# Mutating an antibody Fv against a Parachlamydia ASCH domain

The target is an ASCH domain-containing protein from Parachlamydia acanthamoebae. Its site spans strand, loop and helix, mixing charged side chains with aromatic and aliphatic ones.

Target sequence: MLDINVEDQFFKLIKQGKKTVEGRLAKSKFLNLAPGDCLRINNQLIVFVQRVDCYPFFRDMLFHEGLKNVLPGCASLDEGENIYYRFYSREDEKKFGVIAVKLKLE

Starting Fv: VH: QVQLVQSGAEVKKPGSSVKVSCKAFGGTFDYYIFSWVRQAPGQGLEWMGRIWAFSGYTNYAQKFQGRVTLIADKSTNTAYMELSSLRSEDTAVYYCAGYVAPNDDTLENIWGQGTMVTVSS VL: DIQMTQSPSSLSASVGDRVTITCRASQGIYYKLAWYQQKPEKAPKSLIYAGSNLQSGVPSRFSGSGSGTDFTLTISSLQPEDFATYYCQQNSPNSATFGGGTKVEIK

The two are predicted to dock like this:
Amino acid sequence: MLDINVEDQFFKLIKQGKKTVEGRLAKSKFLNLAPGDCLRINNQLIVFVQRVDCYPFFRDMLFHEGLKNVLPGCASLDEGENIYYRFYSREDEKKFGVIAVKLKLE
Amino acid sequence: QVQLVQSGAEVKKPGSSVKVSCKAFGGTFDYYIFSWVRQAPGQGLEWMGRIWAFSGYTNYAQKFQGRVTLIADKSTNTAYMELSSLRSEDTAVYYCAGYVAPNDDTLENIWGQGTMVTVSS
Amino acid sequence: DIQMTQSPSSLSASVGDRVTITCRASQGIYYKLAWYQQKPEKAPKSLIYAGSNLQSGVPSRFSGSGSGTDFTLTISSLQPEDFATYYCQQNSPNSATFGGGTKVEIK
Repeated sequence: MLDINVEDQFFKLIKQGKKTVEGRLAKSKFLNLAPGDCLRINNQLIVFVQRVDCYPFFRDMLFHEGLKNVLPGCASLDEGENIYYRFYSREDEKKFGVIAVKLKLE
Repeated sequence: QVQLVQSGAEVKKPGSSVKVSCKAFGGTFDYYIFSWVRQAPGQGLEWMGRIWAFSGYTNYAQKFQGRVTLIADKSTNTAYMELSSLRSEDTAVYYCAGYVAPNDDTLENIWGQGTMVTVSS
Repeated sequence: DIQMTQSPSSLSASVGDRVTITCRASQGIYYKLAWYQQKPEKAPKSLIYAGSNLQSGVPSRFSGSGSGTDFTLTISSLQPEDFATYYCQQNSPNSATFGGGTKVEIK
């Protein structure tokens, strides 16, 4: 079981089933996630890992996973990329790469 | 629905270069992640490198770093692998493999038919 | 690069047998372990991605398991069309190395 925190706006979208992919730097506790693992989000919601994929950049992840699945309501890849750079540096992105976690609510 | 078609067999001299093409049919080219894999006669599969068509980002196996160049050309829907400074141990069948991320949750793994490259004096 | 040690290198089995093939990674991997089947003079065919997920059209007698550094491909009841060479592959952000292969031969 892995505990993660997600900003409230994105947490609501996960609960609604609209956001199905969580993106993170490919480091630390996320390196060990596997299909079938449980995540506890904001100490409230338990979801299951359906699959895990790696990408060189957040922009690649947003493109391949689908912008609507990662950031519902985001209008463009540029906007989506900028959202991630508020949380992560380009240096860390280059160093670690990106991990995409496909979530299953049940 | 998607298909990868590779260029024909080649015979090369040691010290020369070879450029193998891999044309993608079907799907959107930007969704392809092309891996290049070779297989010497009677041997196992050996990964050479990969290129994300969307970003142009490349990774190379350490063994081939400096000798291999991968290109993804959106204008012709074709990926290329160029291997330089050829030697006899580079004799192999060269495969391209495309990982296509469709809009659903499955990744499609499509392989080209292979290209025989023979390096002999 | 991450090294993949695959065993056994070959095995002989009969139709209906349960077959187990293992791969060990030299370090922990991102669960992007794949399994491929290759028949003579053919391109490889994907069987399993991300450790345990069957590719579309692959029979349910194939299963993948494992995590961290140790992974297993199991064929629960070997069929005549399953005689082939099997490869594992890790697919990390920086490399995508193959195991040495396991040739499954008819007994």

H: and L: mark the binder's heavy and light chains, each numbered sequentially; target residues have no prefix. All structures and outcomes here are computed predictions, untested by experiment.

## Trial 1: H:D30L and H:Y31P

With H:D30L and H:Y31P, the Fv is predicted to bind more loosely than the starting design. Both original CDR-H1 residues lie against helical F63, and neither replacement keeps a steady contact. The pose shifts, bringing H:Y32 onto the target but breaking the L:K32 salt bridge to D53. Both mutations are dropped.

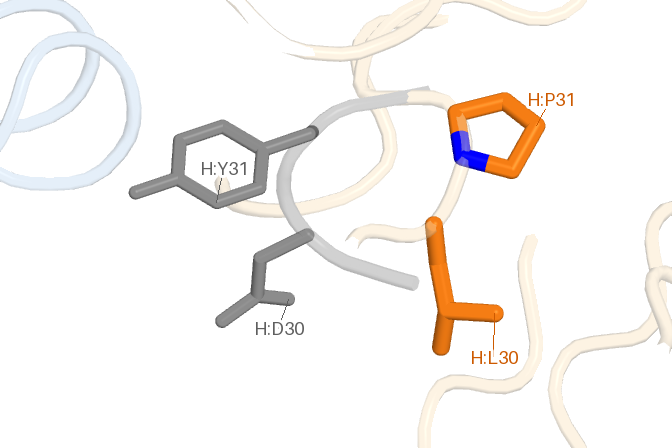
H:D30L and H:Y31P, with the old binder laid onto the new pose, old side chains gray and new ones orange; target residues, blue in close-ups, are too distant to appear. Only one of the repeated predictions is pictured each time, with dashes for its possible hydrogen bonds; the text counts only contacts that most of the models share.

## Trial 2: H:F54G and H:L107M

Versus the working design, the H:F54G/H:L107M variant is probably a far weaker binder. H:F54 in CDR-H2 covers R59, D60 and F63, while H:L107 in CDR-H3 only grazes D53. The variant has no reliable pose; removal of the ring is the likelier cause.

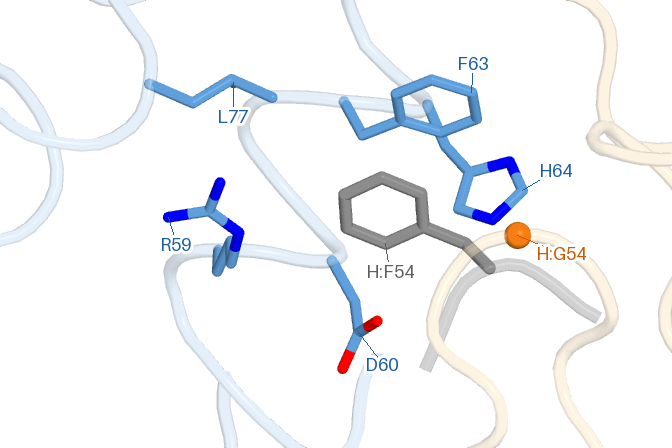
H:F54G beside R59, D60 and F63.

## Trial 3: L:Y30M and L:K32D

L:Y30M and L:K32D render the binder less potent in the prediction. In CDR-L1, methionine keeps the tyrosine's contact with L31 but loses C54. Aspartate replaces the lysine's salt bridge to D53 with a nearby like charge, presumably repulsive. H:D105 also loses its hydrogen bond to Q50.

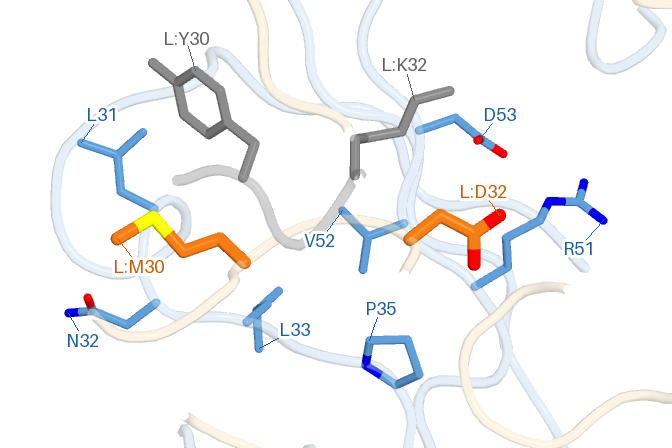
L:Y30M and L:K32D near L31 and D53.

## Trial 4: H:S55A and H:L107I

With H:S55A and H:L107I, predicted affinity falls sharply. Alanine lacks the hydroxyl that H:S55 offers D60, and the complex no longer models convincingly. That lost hydrogen bond seems more important than reshaping the marginal H:L107, though the two are not tested separately.

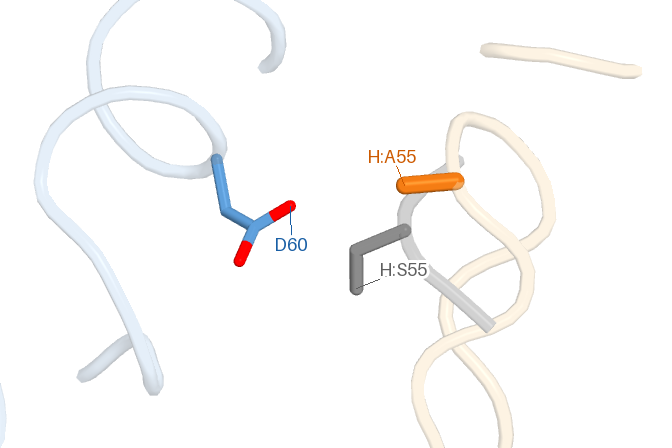
H:S55A beside D60.

## Trial 5: H:Y31F and H:F54Y

H:Y31F with H:F54Y likely disfavors complex formation. H:F31 still rests on F63, and H:Y54 keeps the phenylalanine's packing while adding a hydrogen bond to R59. These contacts do not explain the decline. The working design remains the starting Fv.

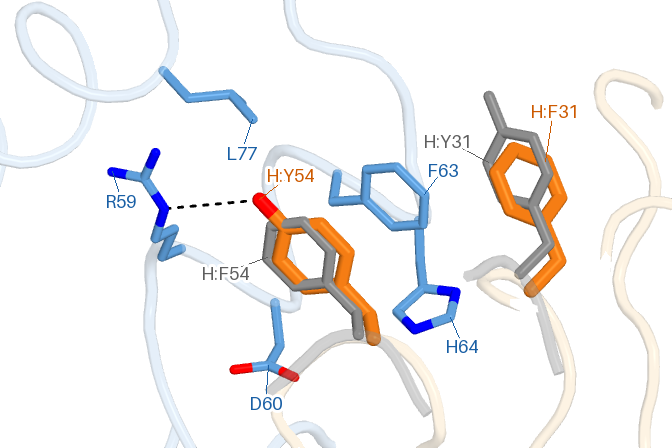
H:Y31F and H:F54Y near R59, D60 and F63.

## Trial 6: H:D105K and L:Y31N

The H:D105K/L:Y31N binder is predicted to be about as tight as the working design. H:D105 gives up its hydrogen bond to Q50 and salt bridge to K102, and the lysine sits near positively charged R51. L:Y31 leans on A34, whereas asparagine just brushes P35. Either the lost contacts matter little here or new H:Y31 packing on H64 compensates. Neither mutation is kept.

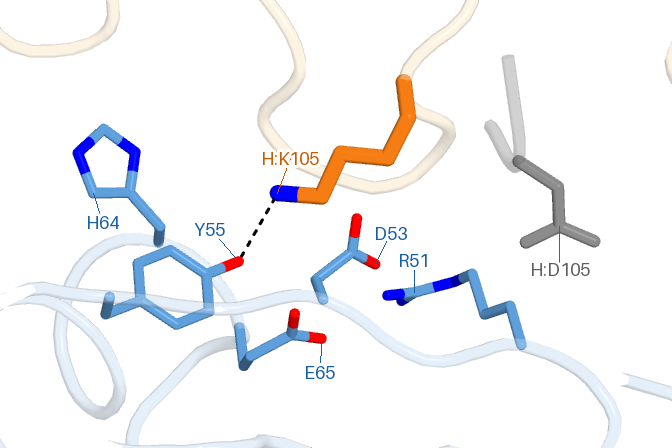
H:D105K near R51 and D53, with the old binder laid onto the new pose.

## Trial 7: H:F54Y and H:A101L

Against the working design, the H:F54Y/H:A101L variant is probably the stronger binder. H:Y54 again adds a hydrogen bond to R59. In CDR-H3, H:A101 scarcely reaches H64, but leucine packs against Y55 and makes a backbone hydrogen bond with H64.

H:P102 now packs on H64, and L:Y31 engages V52, while H:I33 leaves H64 and H:D105 loses both its polar contacts. Since H:F54Y also appears in the unfavorable trial 5, leucine may drive the gain, but neither is isolated. Both enter the working design.

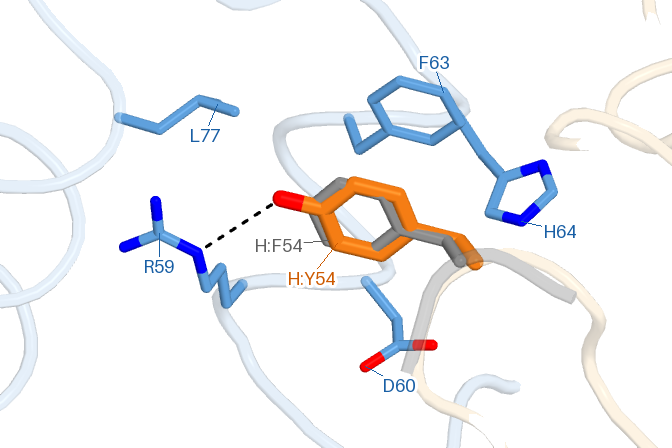
H:F54Y beside R59, D60 and F63.

## Trial 8: H:Y54H and H:P102A

H:Y54H and H:P102A make the binder far less potent in the model, and no dependable pose emerges. Histidine offers the R59/D60/F63 patch a smaller, more polar ring. Alanine removes a proline that packs on R51, H64 and E65 and probably stiffens CDR-H3. Either could be responsible.

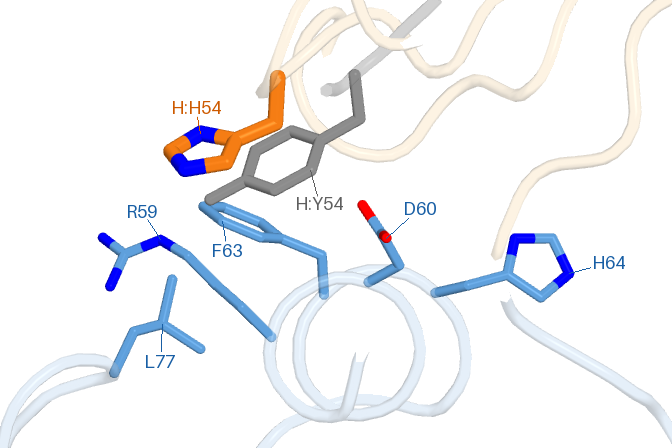
H:Y54H near R59, D60 and F63.

## Trial 9: H:S55F and L:Y31F

For H:S55F with L:Y31F, computed affinity is greatly decreased, and the binding mode becomes uncertain. Both remove hydroxyls from hydrogen-bonding residues: H:S55 bonds to D60, and L:Y31 to the V52 backbone. Phenylalanine could preserve the tyrosine's packing on A34, P35 and V52, but is a bulky, nonpolar neighbor for D60.

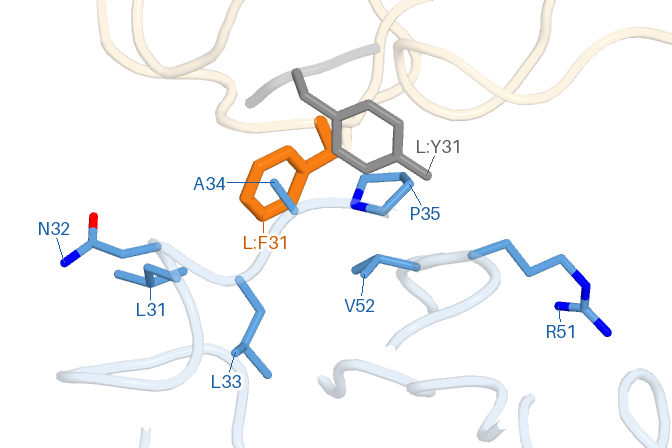
L:Y31F near A34, P35 and V52.

## Trial 10: H:W52H and H:Y54H

H:W52H with H:Y54H likely strongly disfavors complex formation, leaving no trustworthy pose. H:W52 packs on loop residue P56, and H:Y54 covers the adjoining helix. Two histidines shrink this aromatic face of CDR-H2, plausibly leaving too little nonpolar surface for either patch.

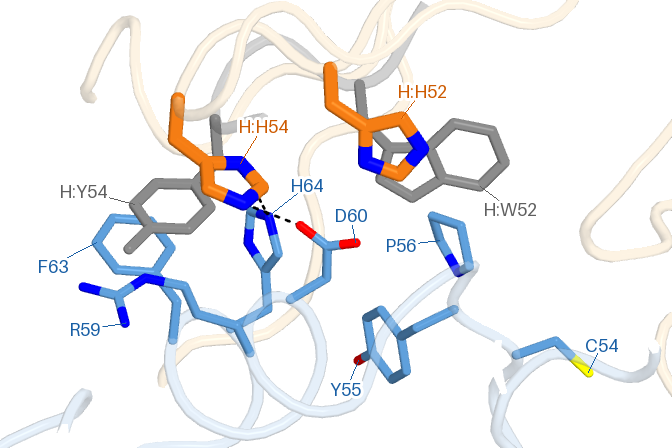
H:W52H and H:Y54H near P56, R59, D60 and F63.

## Trial 11: H:Y54V and L:K32I

The Fv carrying H:Y54V and L:K32I is expected to bind far more loosely, and cannot be placed reliably. Valine lacks the tyrosine's reach and its hydroxyl for R59. Isoleucine cannot reproduce the lysine's salt bridge to D53 or offer an amine to the V52 backbone. Both losses could contribute.

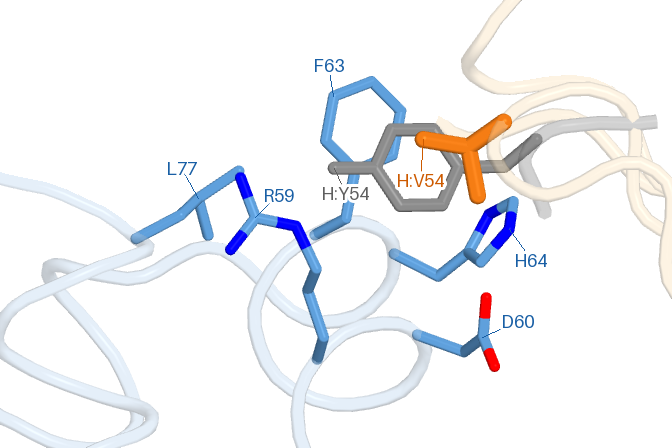
H:Y54V near R59, D60 and F63.

## Trial 12: H:L101I and H:P102L

Compared with the working design, the H:L101I/H:P102L variant is probably much weaker, with no well-defined pose. The original pair fits against Y55, R51, H64 and E65. Both replacements are hydrophobic, so I suspect shape matters: isoleucine branches closer to the backbone, and leucine lacks proline's conformational restraint.

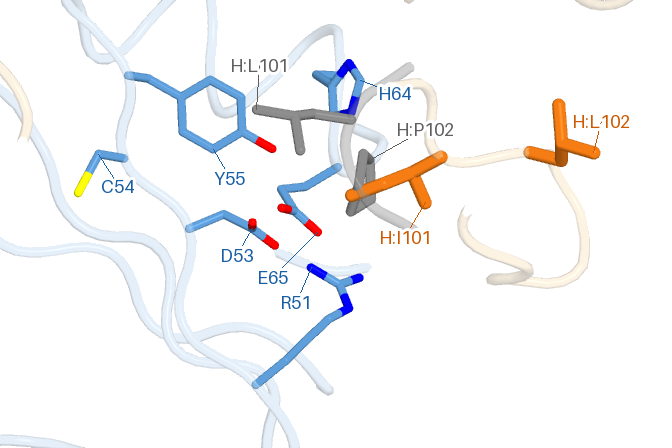
H:L101I and H:P102L near R51, Y55, H64 and E65.

## Trial 13: H:S55H and H:Y57L

H:S55H and H:Y57L greatly reduce predicted potency, and the pose is unresolved. Histidine can donate a hydrogen bond, but may be too large to take serine's place at D60. Leucine removes the CDR-H2 ring that lies on P56 and F57.

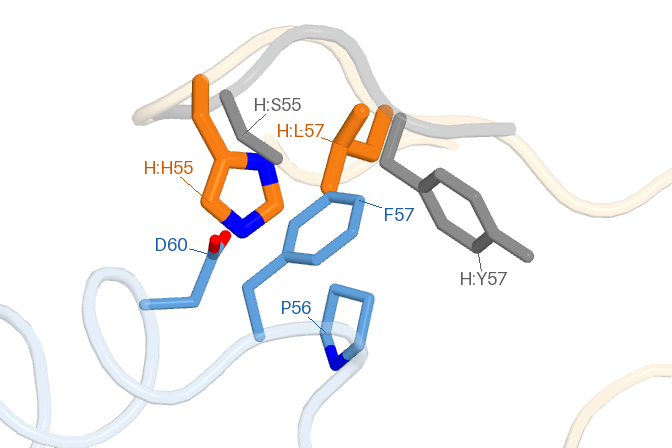
H:S55H and H:Y57L near P56, F57 and D60, with the variant laid onto the earlier design's pose.

## Trial 14: H:S55N and L:Y31M

With H:S55N and L:Y31M, modelled affinity drops steeply, again without a credible pose. Asparagine is polar but longer than the serine facing D60, and methionine lacks the ring and hydroxyl that engage A34, P35 and V52. Every H:S55 replacement has fared badly, suggesting a need for a small hydroxyl side chain, though each came with another mutation.

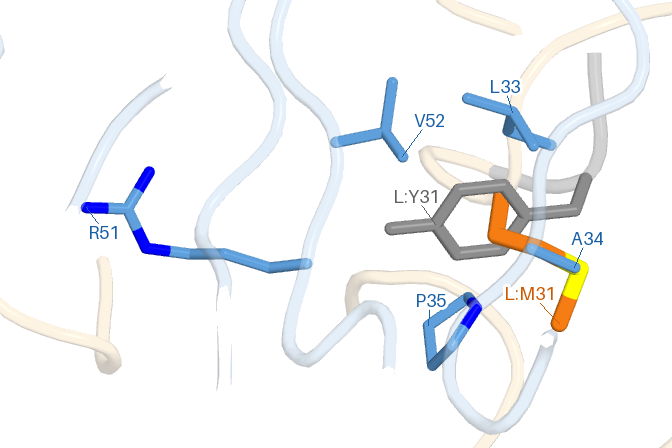
L:Y31M near A34, P35 and V52.

## Trial 15: H:L101F and L:Y31W

H:L101F with L:Y31W likely disfavors complex formation by a wide margin. Phenylalanine only skims D53, Y55 and H64, losing leucine's packing and backbone hydrogen bond. Tryptophan packs on L31, L33, V52 and I99 but loses the bond to the V52 backbone. H:D105 regains K102, yet H:P102 loses its packing on H64 and L:Y30 on C54. The larger rings appear to disturb the fit.

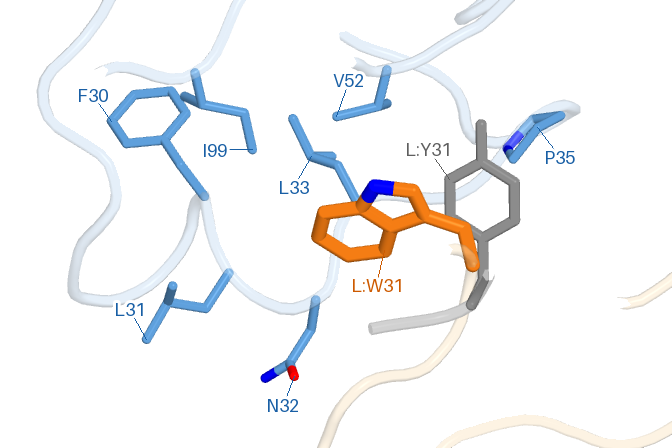
L:Y31W among L31, L33, V52 and I99.

## Trial 16: H:N103S and L:N53S

H:N103S with L:N53S gives a predicted tighter binder than the working design. H:N103 hardly contacts R51, whereas serine hydrogen-bonds to D53, with a backbone hydrogen bond as well. L:Y31 gains packing on L33. Position L:53 in CDR-L2 has no steady contact before or after, so H:N103S is the more plausible contributor. Both are kept.

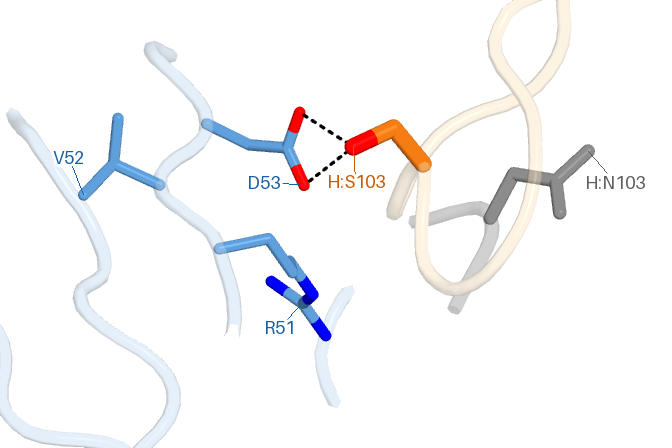
H:N103S near R51, V52 and D53.

## The final design

The best design carries H:F54Y, H:A101L, H:N103S and L:N53S. It is predicted to bind far better than the start, with a confidently modelled interface.

Final Fv: VH: QVQLVQSGAEVKKPGSSVKVSCKAFGGTFDYYIFSWVRQAPGQGLEWMGRIWAYSGYTNYAQKFQGRVTLIADKSTNTAYMELSSLRSEDTAVYYCAGYVLPSDDTLENIWGQGTMVTVSS VL: DIQMTQSPSSLSASVGDRVTITCRASQGIYYKLAWYQQKPEKAPKSLIYAGSSLQSGVPSRFSGSGSGTDFTLTISSLQPEDFATYYCQQNSPNSATFGGGTKVEIK

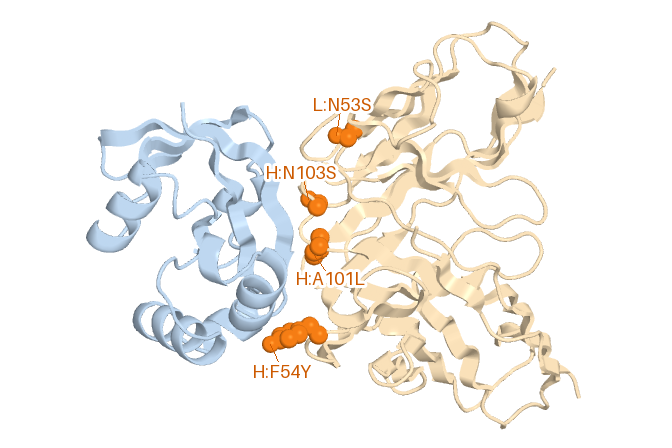
The final complex, target pale blue and binder pale orange, with side chains that differ from the start as orange spheres.

## What the target wants

On the helix and adjoining loop, the predictions favor aromatic packing: H:W52 and H:Y57 on P56, H:Y31 on F63 and H64, and H:Y54 across R59, D60 and F63. Small, polar H:S55 supplies the hydrogen bond to D60.

In CDR-H3, they favor leucine at H:101 against Y55, proline at H:102 against H64, and serine at H:103 for D53. Acidic H:D104 pairs with R51 and K102 in the final model, though it was never varied. In CDR-L1, they favor L:Y30 on L31 and C54, L:Y31 bonding to the V52 backbone, and positive L:K32 beside D53.

The models argue against shrinking the CDR-H2 rings, replacing H:S55 or H:P102, enlarging H:L101 and L:Y31 together, or putting an acid at L:32. Because all mutations came in pairs, these individual preferences remain inferences.